# Sequence changes in a minibinder against a Nocardia DUF6968 domain-containing protein

Target, the Nocardia DUF6968 domain-containing protein: MTSIDLNDYGEFGDPIATRELISGETGGPVVVDIGAPRPHPAGWVCPYRITGIGSEPITRGVPGVDSMQALQDAVLIVGDVLASTGHPVTFHGGEPGLRRLSDR

Starting minibinder: SIQVKAKDLIKGIEDAEGESVVFPAVSGEEIEIKVSKKQQKNLKLYSKKKMLEIYKKNFGVDENSEINLVDALKIVVYLIIMGEFLQ

Structure prediction before any mutation:
């Protein structure tokens, strides 16, 4: 039996990429951080973190067959999360600028 | 790599109990994906029809497709995330 826990990626660490968005509800920041991809029993896991939408950060490990795929898919999943939360956000007065898994 | 039939993943999600989703790999090995109690509840909101629509649209996967374990995990992650917003 193989048991996989994608949330078991250790510490988030320093982000390797960040995008600051503006909440359409509050005018305050919504920050997207991408953590470093790291080895995991599933292959590789790239964590993401979104702060500023609720009282708690939204975070999750995204799997990939290698670090590139994990990173790419983490960014795409963030795109879907932002589109699905019902919380409007803007980037420099426009769209968040992230593609989504749903658009592939 | 470990391969999974999409239909077996769907059945694992439908039959899931507690804090895991369990399904067989093509090899016959059992795969367990840890989920929270809330995530499990949200996965139960999906019908088989809705899951197949997401598989096809977002992942290019049909019920009889074989996918690697990483893609199976990605599908579960995606369903968990989108399930938060079905309520």
């Amino acid at each position: 039996m193989t048991s996989i826990d994608l949330n078991d990626y250790g510490e988030f660490g320093d982000p390797i990429a960040t995008r600051e968005l503006i909440s359409g509800e509050t005018g305050g920041p919504v920050v997207v951080d991408i953590g470093a991809p790291r080895p995991h029993p599933a292959g590789w896991v790239c964590p993401y973190r979104i702060t500023g939408i609720g009282s708690e950060p939204i975070t999750r490990g995204v799997p990939g067959v290698d670090s590139m795929q994990a990173l790419q898919d983490a960014v795409l999943i963030v795109g879907d999360v932002l589109a699905s939360t019902g919380h409007p956000v803007t980037f420099h007065g426009g769209e968040p600028g992230l593609r989504r898994l749903s658009d592939r | 790599s470990i391969q999974v039939k999409a239909k077996d993943l769907i059945k694992g999600i439908e039959d899931a109990e507690g804090e895991s989703v369990v399904f067989p790999a093509v090899s016959g090995e059992e795969i367990e994906i840890k989920v929270s109690k809330k995530q499990q509840k949200n996965l139960k909101l999906y019908s088989k029809k809705k899951m197949l629509e997401i598989y096809k649209k977002n992942f290019g996967v049909d019920e009889n497709s074989e996918i690697n374990l990483v893609d199976a995990l990605k599908i579960v992650v995606y369903l968990i995330i989108m399930g938060e917003f079905l309520q």

All structures and outcomes described here were predicted, and none was measured.

## Ile2Trp/Lys34Met

Ile2Trp/Lys34Met likely left complex formation unaffected relative to the starting design, which remained the template (the best design so far). Binder loop residue Trp2 reached target Thr2 without evident benefit. On the binder's third strand, Met34 retained lysine's contact with target Asp5 and its backbone hydrogen bond to target Ile4, suggesting that the positive charge was dispensable.

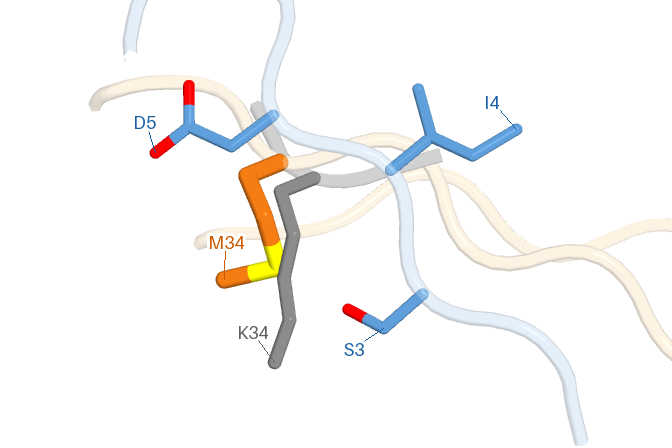
Lys34Met beside target Ser3, Ile4 and Asp5, with the old side chain gray, the new one orange and target residues blue. Throughout, dashed lines are the polar contacts of just the one model drawn; the description keeps to bonds found in a majority of the models.

## Lys74Asp/Phe85His

For Lys74Asp/Phe85His, predicted affinity was far lower than the template's. Lys74, on the binder's fourth helix, had formed a salt bridge with target Asp73, hydrogen-bonded to Gln69 and lain against Pro63. Aspartate replaced these interactions with a probably repulsive approach to Asp73. Binder His85 kept target Thr85 but lost Ser84, which may have added to the cost.

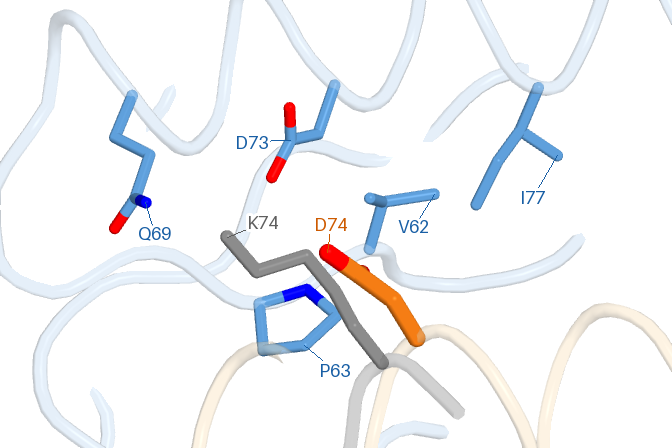
Lys74Asp with target Pro63, Gln69 and Asp73.

## Glu30Asn/Ile31Leu

Glu30Asn/Ile31Leu was predicted to be affinity-neutral. Both third-strand residues retained their contacts, Asn30 with target Met1 and Leu31 with target Thr2. The hydrogen bond from binder position 30 to that threonine also survived, as expected of a bond between backbones.

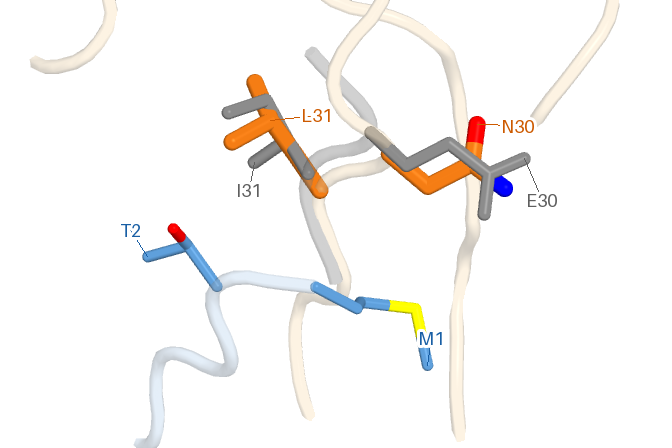
Glu30Asn/Ile31Leu next to target Met1 and Thr2.

## Lys49Glu/Leu73Pro

Lys49Glu/Leu73Pro likely disfavored complex formation to a large degree. Binder position 49, in the third helix, had no persistent target contact in either form. Binder Pro73 kept leucine's contacts with target Ile4 and Leu6 but lost Pro63, and neighboring Lys74 lost its bond to target Gln69. Proline lacks a backbone amide hydrogen and may have distorted the fourth helix.

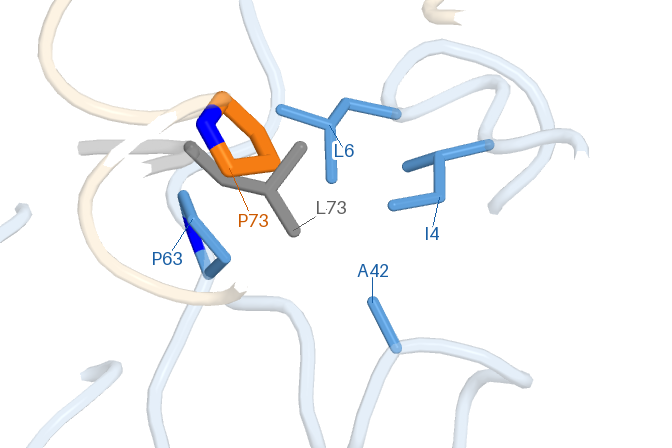
Leu73Pro among target Ile4, Leu6, Ala42 and Pro63.

## Glu32Val/Met82Ile

Variant Glu32Val/Met82Ile had lower computed affinity than the template. Binder Val32 preserved the backbone pairing with target Thr2 and Ile4 but could not supply glutamate's hydrogen bond to Ser3. On the fourth helix, the shorter, branched Ile82 only grazed target Asp80 and Ser84, against which methionine had rested. Either loss could have been responsible.

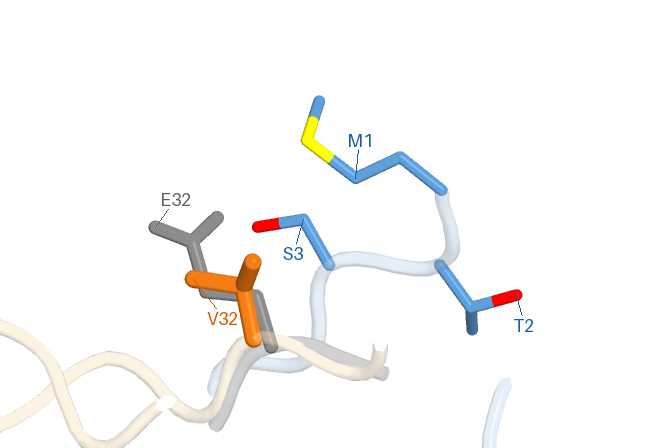
Glu32Val alongside target Met1, Thr2 and Ser3.

## Asn58Gln

Asn58Gln was predicted to be affinity-enhancing, and the variant became the template. Asparagine, on the binder's third helix, had rested against target Ser102. With glutamine, the binder backbone at this position hydrogen-bonded to target Arg104. The extra methylene may have let a polar side chain fit the target's C-terminal segment more comfortably.

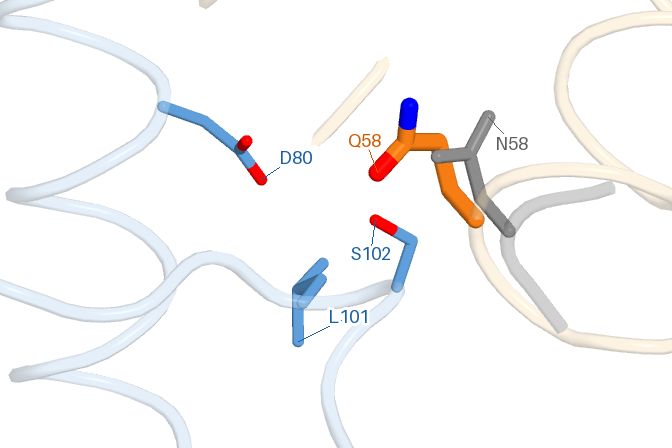
Asn58Gln near target Asp80, Leu101 and Ser102.

## Lys5Gln/Ile33Gln

Lys5Gln/Ile33Gln likely favored complex formation, and both changes were carried forward. Binder position 5, in the first strand, remained without a lasting target contact. In the third strand, Gln33 brushed target Ile4 and Leu6, where isoleucine had brushed only Ile4. Binder Met82 settled against target Ser84, while Lys74 lost its bond to target Gln69. These small shifts did not explain the gain.

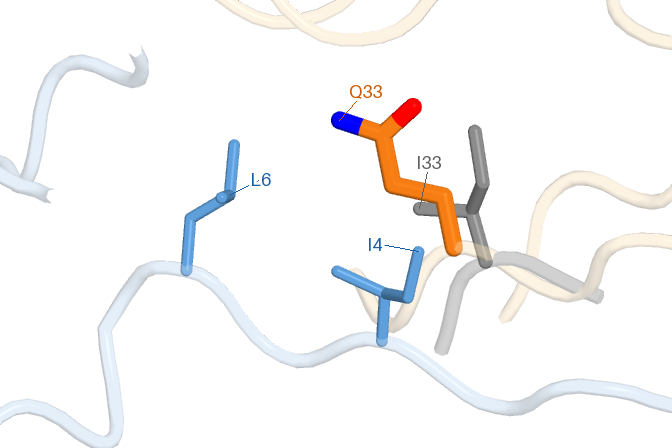
Ile33Gln with target Ile4 and Leu6.

## Gln58Leu/Leu73Ile

Predicted affinity fell with Gln58Leu/Leu73Ile. In the current template, binder Gln58 hydrogen-bonded to the backbone of target Ser102, which a leucine side chain cannot do. Leu58 did make the backbone bond to target Arg104, so that bond alone did not ensure a gain. Binder Ile73 extended its contacts from target Ile4 to Leu6 and Pro63, making the lost polar interaction a plausible, though unisolated, cause.

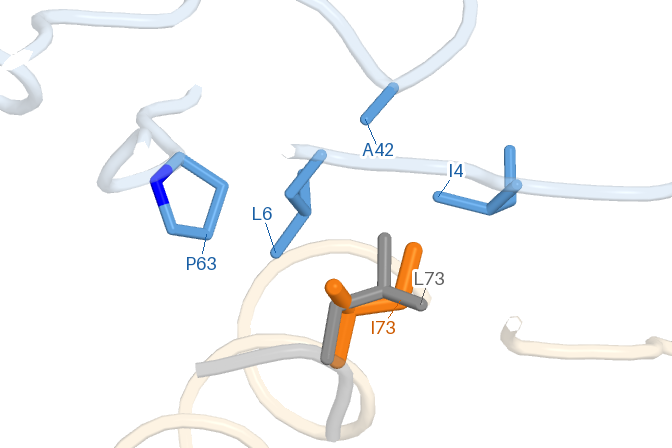
Leu73Ile facing target Ile4, Leu6, Ala42 and Pro63.

## Glu29Asp

Glu29Asp was classed as affinity-neutral by prediction. The shorter side chain, on the binder's third strand, gave up glutamate's hydrogen bond to target Thr2, which therefore appeared to contribute little.

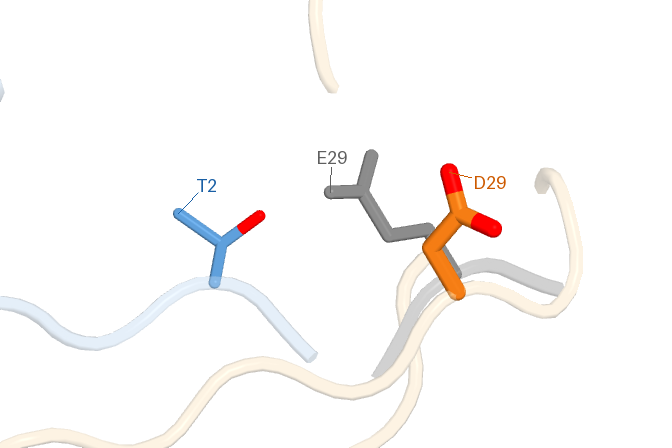
Glu29Asp beside target Thr2.

## Glu30Ser

Glu30Ser likely had little effect on complex formation. Like asparagine earlier, serine maintained the binder's contact with target Met1 and its backbone bond to Thr2. The position seemed to act mainly through its main chain.

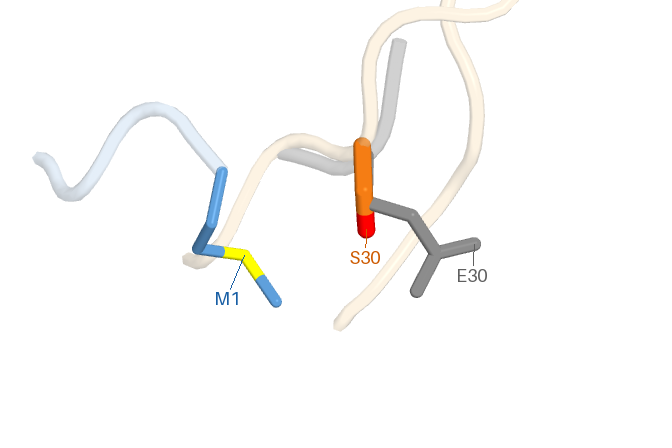
Glu30Ser beside target Met1.

## Glu32Arg/Lys34Asn

For Glu32Arg/Lys34Asn, predicted affinity was far below the template's. The variant could not be placed reliably on the target, so its contacts were unknown. Both binder positions had paired with the target's N-terminal strand, and the changes may have upset this pairing, since arginine reversed the charge at 32 and asparagine is a poor strand former.

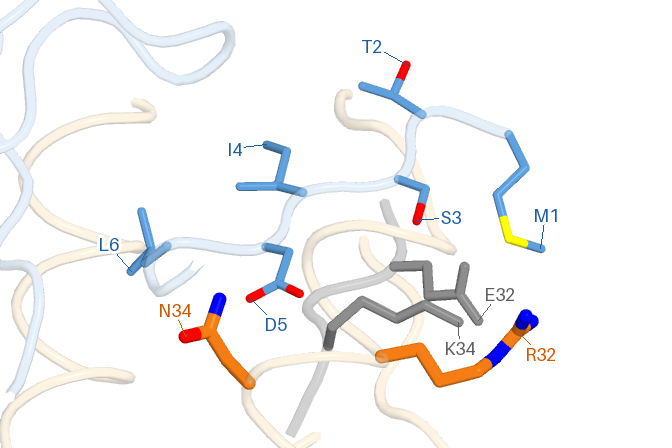
Glu32Arg/Lys34Asn laid onto the earlier design's pose, with target Met1 through Leu6.

## Glu32Lys/Lys34Arg

Glu32Lys/Lys34Arg was predicted to be affinity-reducing. Binder Arg34 reproduced lysine's contacts with target Ile4 and Asp5. Binder Lys32 kept the backbone pairing but lost both the packing and the hydrogen bond with target Ser3. That bond had also vanished with valine, suggesting that glutamate suited this site, although it was never replaced alone.

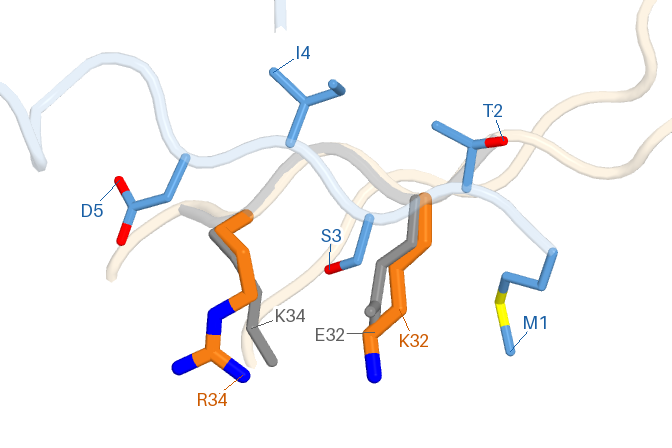
Glu32Lys/Lys34Arg along target Met1 through Asp5.

## Glu29Leu/Val77Met

Glu29Leu/Val77Met likely favored complex formation and was adopted as the template. Binder Leu29 traded the apparently dispensable bond to target Thr2 for marginal contact with Met1 and Thr2. On the fourth helix, valine had reached only target Arg60, whereas the longer, flexible Met77 also covered the nonpolar Leu6, Val62 and Pro63. Binder Lys74 gained a hydrogen bond to the target Pro63 backbone, and binder Tyr78 bonded to target Asp80 and contacted target Ile77. Fuller packing around methionine was the likelier source of the gain, though it was not tested separately.

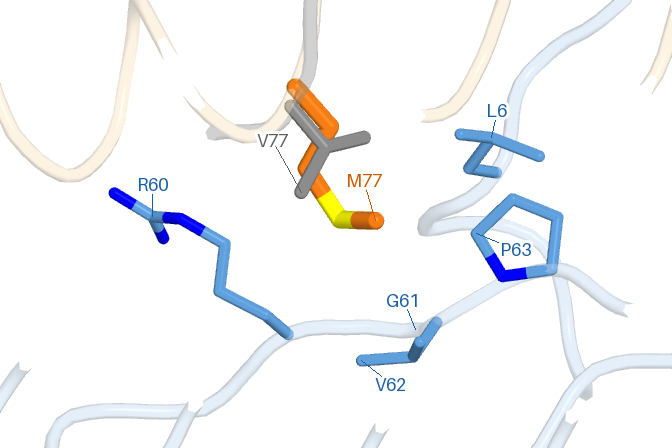
Val77Met against target Leu6, Arg60, Val62 and Pro63.

## Gln33Gly/Gln39Trp

Variant Gln33Gly/Gln39Trp showed far lower computed affinity. Binder Gly33 lost the light contacts with target Ile4 and Leu6, and second-helix Trp39 lost those with target Asn7 and Arg60. The strand pairing also shifted, with target Thr2 bonding to the backbone of binder Gly28 and no longer to Glu32, which also left target Met1 and Ser3. Glycine's flexibility may have loosened the strand, but an effect of the bulky tryptophan could not be excluded.

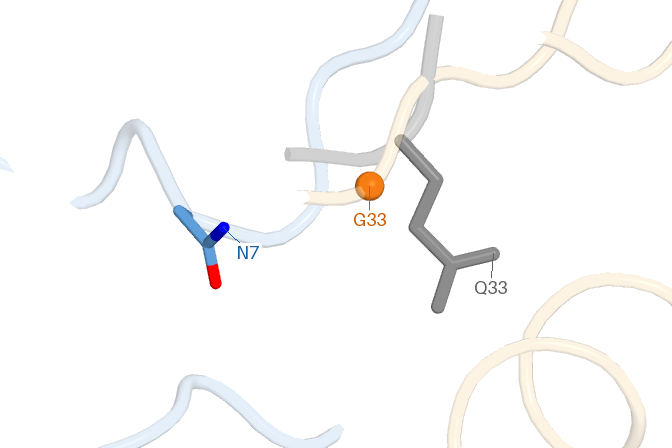
Gln33Gly near target Asn7, with the old binder laid onto the new pose.

## Gln58Phe/Lys74His

Gln58Phe/Lys74His was predicted to be strongly affinity-reducing. Binder Phe58 lay against target Leu101 and Ser102 but lacked glutamine's bond to the Ser102 backbone. Binder His74, shorter than lysine and usually uncharged, replaced the salt bridge to target Asp73 with a hydrogen bond and lost Pro63. Binder Tyr78 also lost its bond to target Asp80. Added nonpolar contact apparently did not offset these losses.

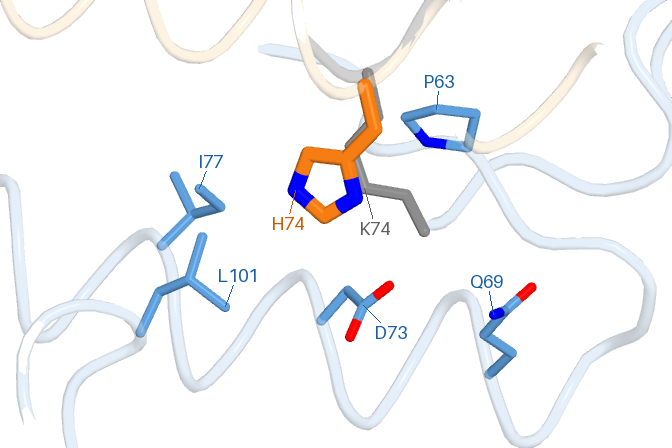
Lys74His with target Pro63, Gln69 and Asp73.

## Met77Ser/Ile81Gln

Met77Ser/Ile81Gln likely left complex formation about the same, and the template was retained. Binder Ser77 gave up methionine's packing and only skimmed target Leu6, Arg60 and Gly61. One helical turn away, Gln81 kept isoleucine's contact with target Arg60, reached target Val81 and hydrogen-bonded to Tyr48 and Arg60. These bonds may have compensated for the smaller residue at 77.

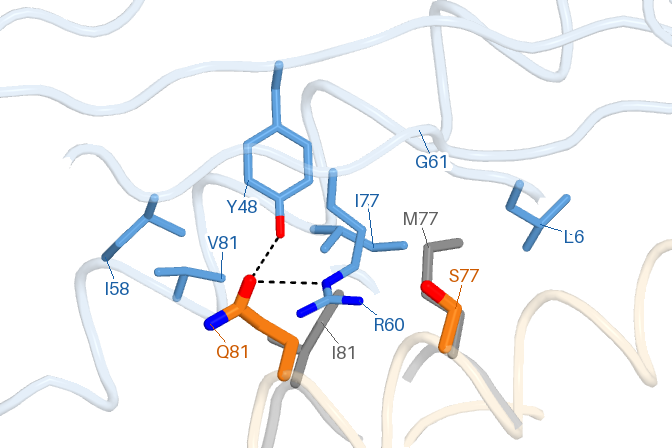
Met77Ser/Ile81Gln among target Leu6, Tyr48, Arg60 and Val81.

## Gln58Phe/Met77Ser

With Gln58Phe/Met77Ser, predicted affinity dropped far below the template's. Binder Phe58 again lacked the bond to target Ser102, and Ser77, now without Gln81, retained only a faint contact with target Leu6. Binder Lys74 lost its bond to the target Pro63 backbone, while a new salt bridge joined binder Glu84 to target Arg60. Both Phe58 variants had fared poorly, implicating that residue without isolating it.

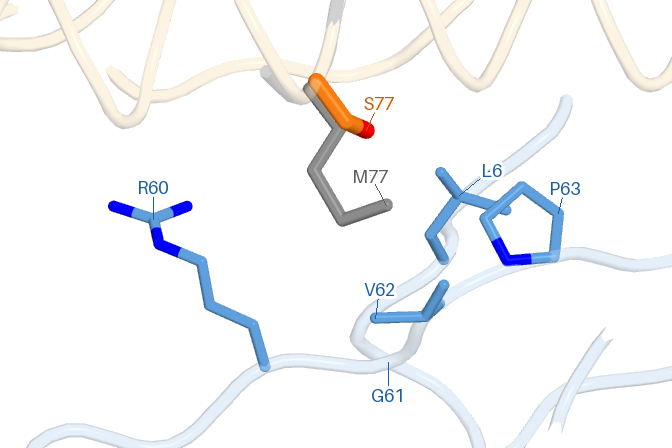
Met77Ser facing target Leu6, Arg60, Val62 and Pro63.

## Val70Arg

Val70Arg was computed to be strongly affinity-reducing. Valine, on the binder's fourth helix, had fitted against target Pro63, Gly64 and Val65. Arginine kept Gly64 and Val65 but exchanged Pro63 for Ala42, and binder Tyr78 lost contact with target Ile77. A long, charged side chain was probably ill suited to this largely nonpolar patch.

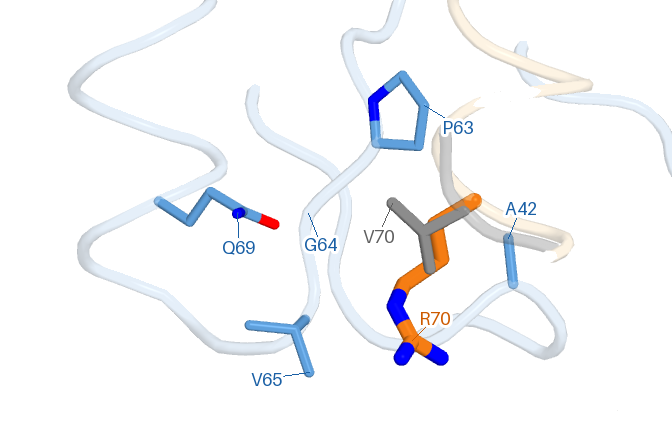
Val70Arg with target Ala42, Pro63, Gly64 and Val65.

## Final design and interface requirements

The best design carried Lys5Gln/Glu29Leu/Ile33Gln/Asn58Gln/Val77Met. Its interface was modelled with confidence, and its predicted affinity was far above that of the starting design.

Final sequence: SIQVQAKDLIKGIEDAEGESVVFPAVSGLEIEQKVSKKQQKNLKLYSKKKMLEIYKKQFGVDENSEINLVDALKIVMYLIIMGEFLQ

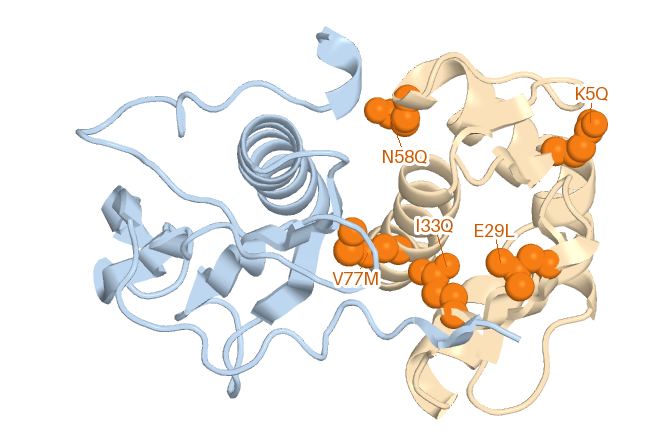
The whole final complex, with the target pale blue, the binder pale orange and side chains that differ from the start as orange spheres.

The predictions favored a binder strand paired through positions 30, 32 and 34 with target Thr2 and Ile4. Glutamate was preferred at 32, where it bonded to target Ser3, whereas binder positions 29, 30, 31 and 34 tolerated some substitution. At binder position 58, glutamine was favored for its apparent reach to the target Ser102 backbone.

On the binder's fourth helix, the predictions favored compact, nonpolar Val70 against target Pro63 to Val65, Leu73 against target Ile4, and positively charged Lys74 opposite target Asp73. The surface around target Arg60 was served either by long, nonpolar Met77 with Ile81 or by Ser77 with hydrogen-bonding Gln81. Binder Phe59 and Tyr78, never varied, covered target Leu101, and Tyr78 also bonded to target Asp80. Binder Met82 and Phe85 completed the interface along the target helix from Asp80 to Thr85.

Arginine at binder position 70 was disfavored on its own. On the evidence of paired changes, the predictions also argued against replacing binder Glu32 or Lys74, and against glycine at 33, leucine or phenylalanine at 58, and proline at 73.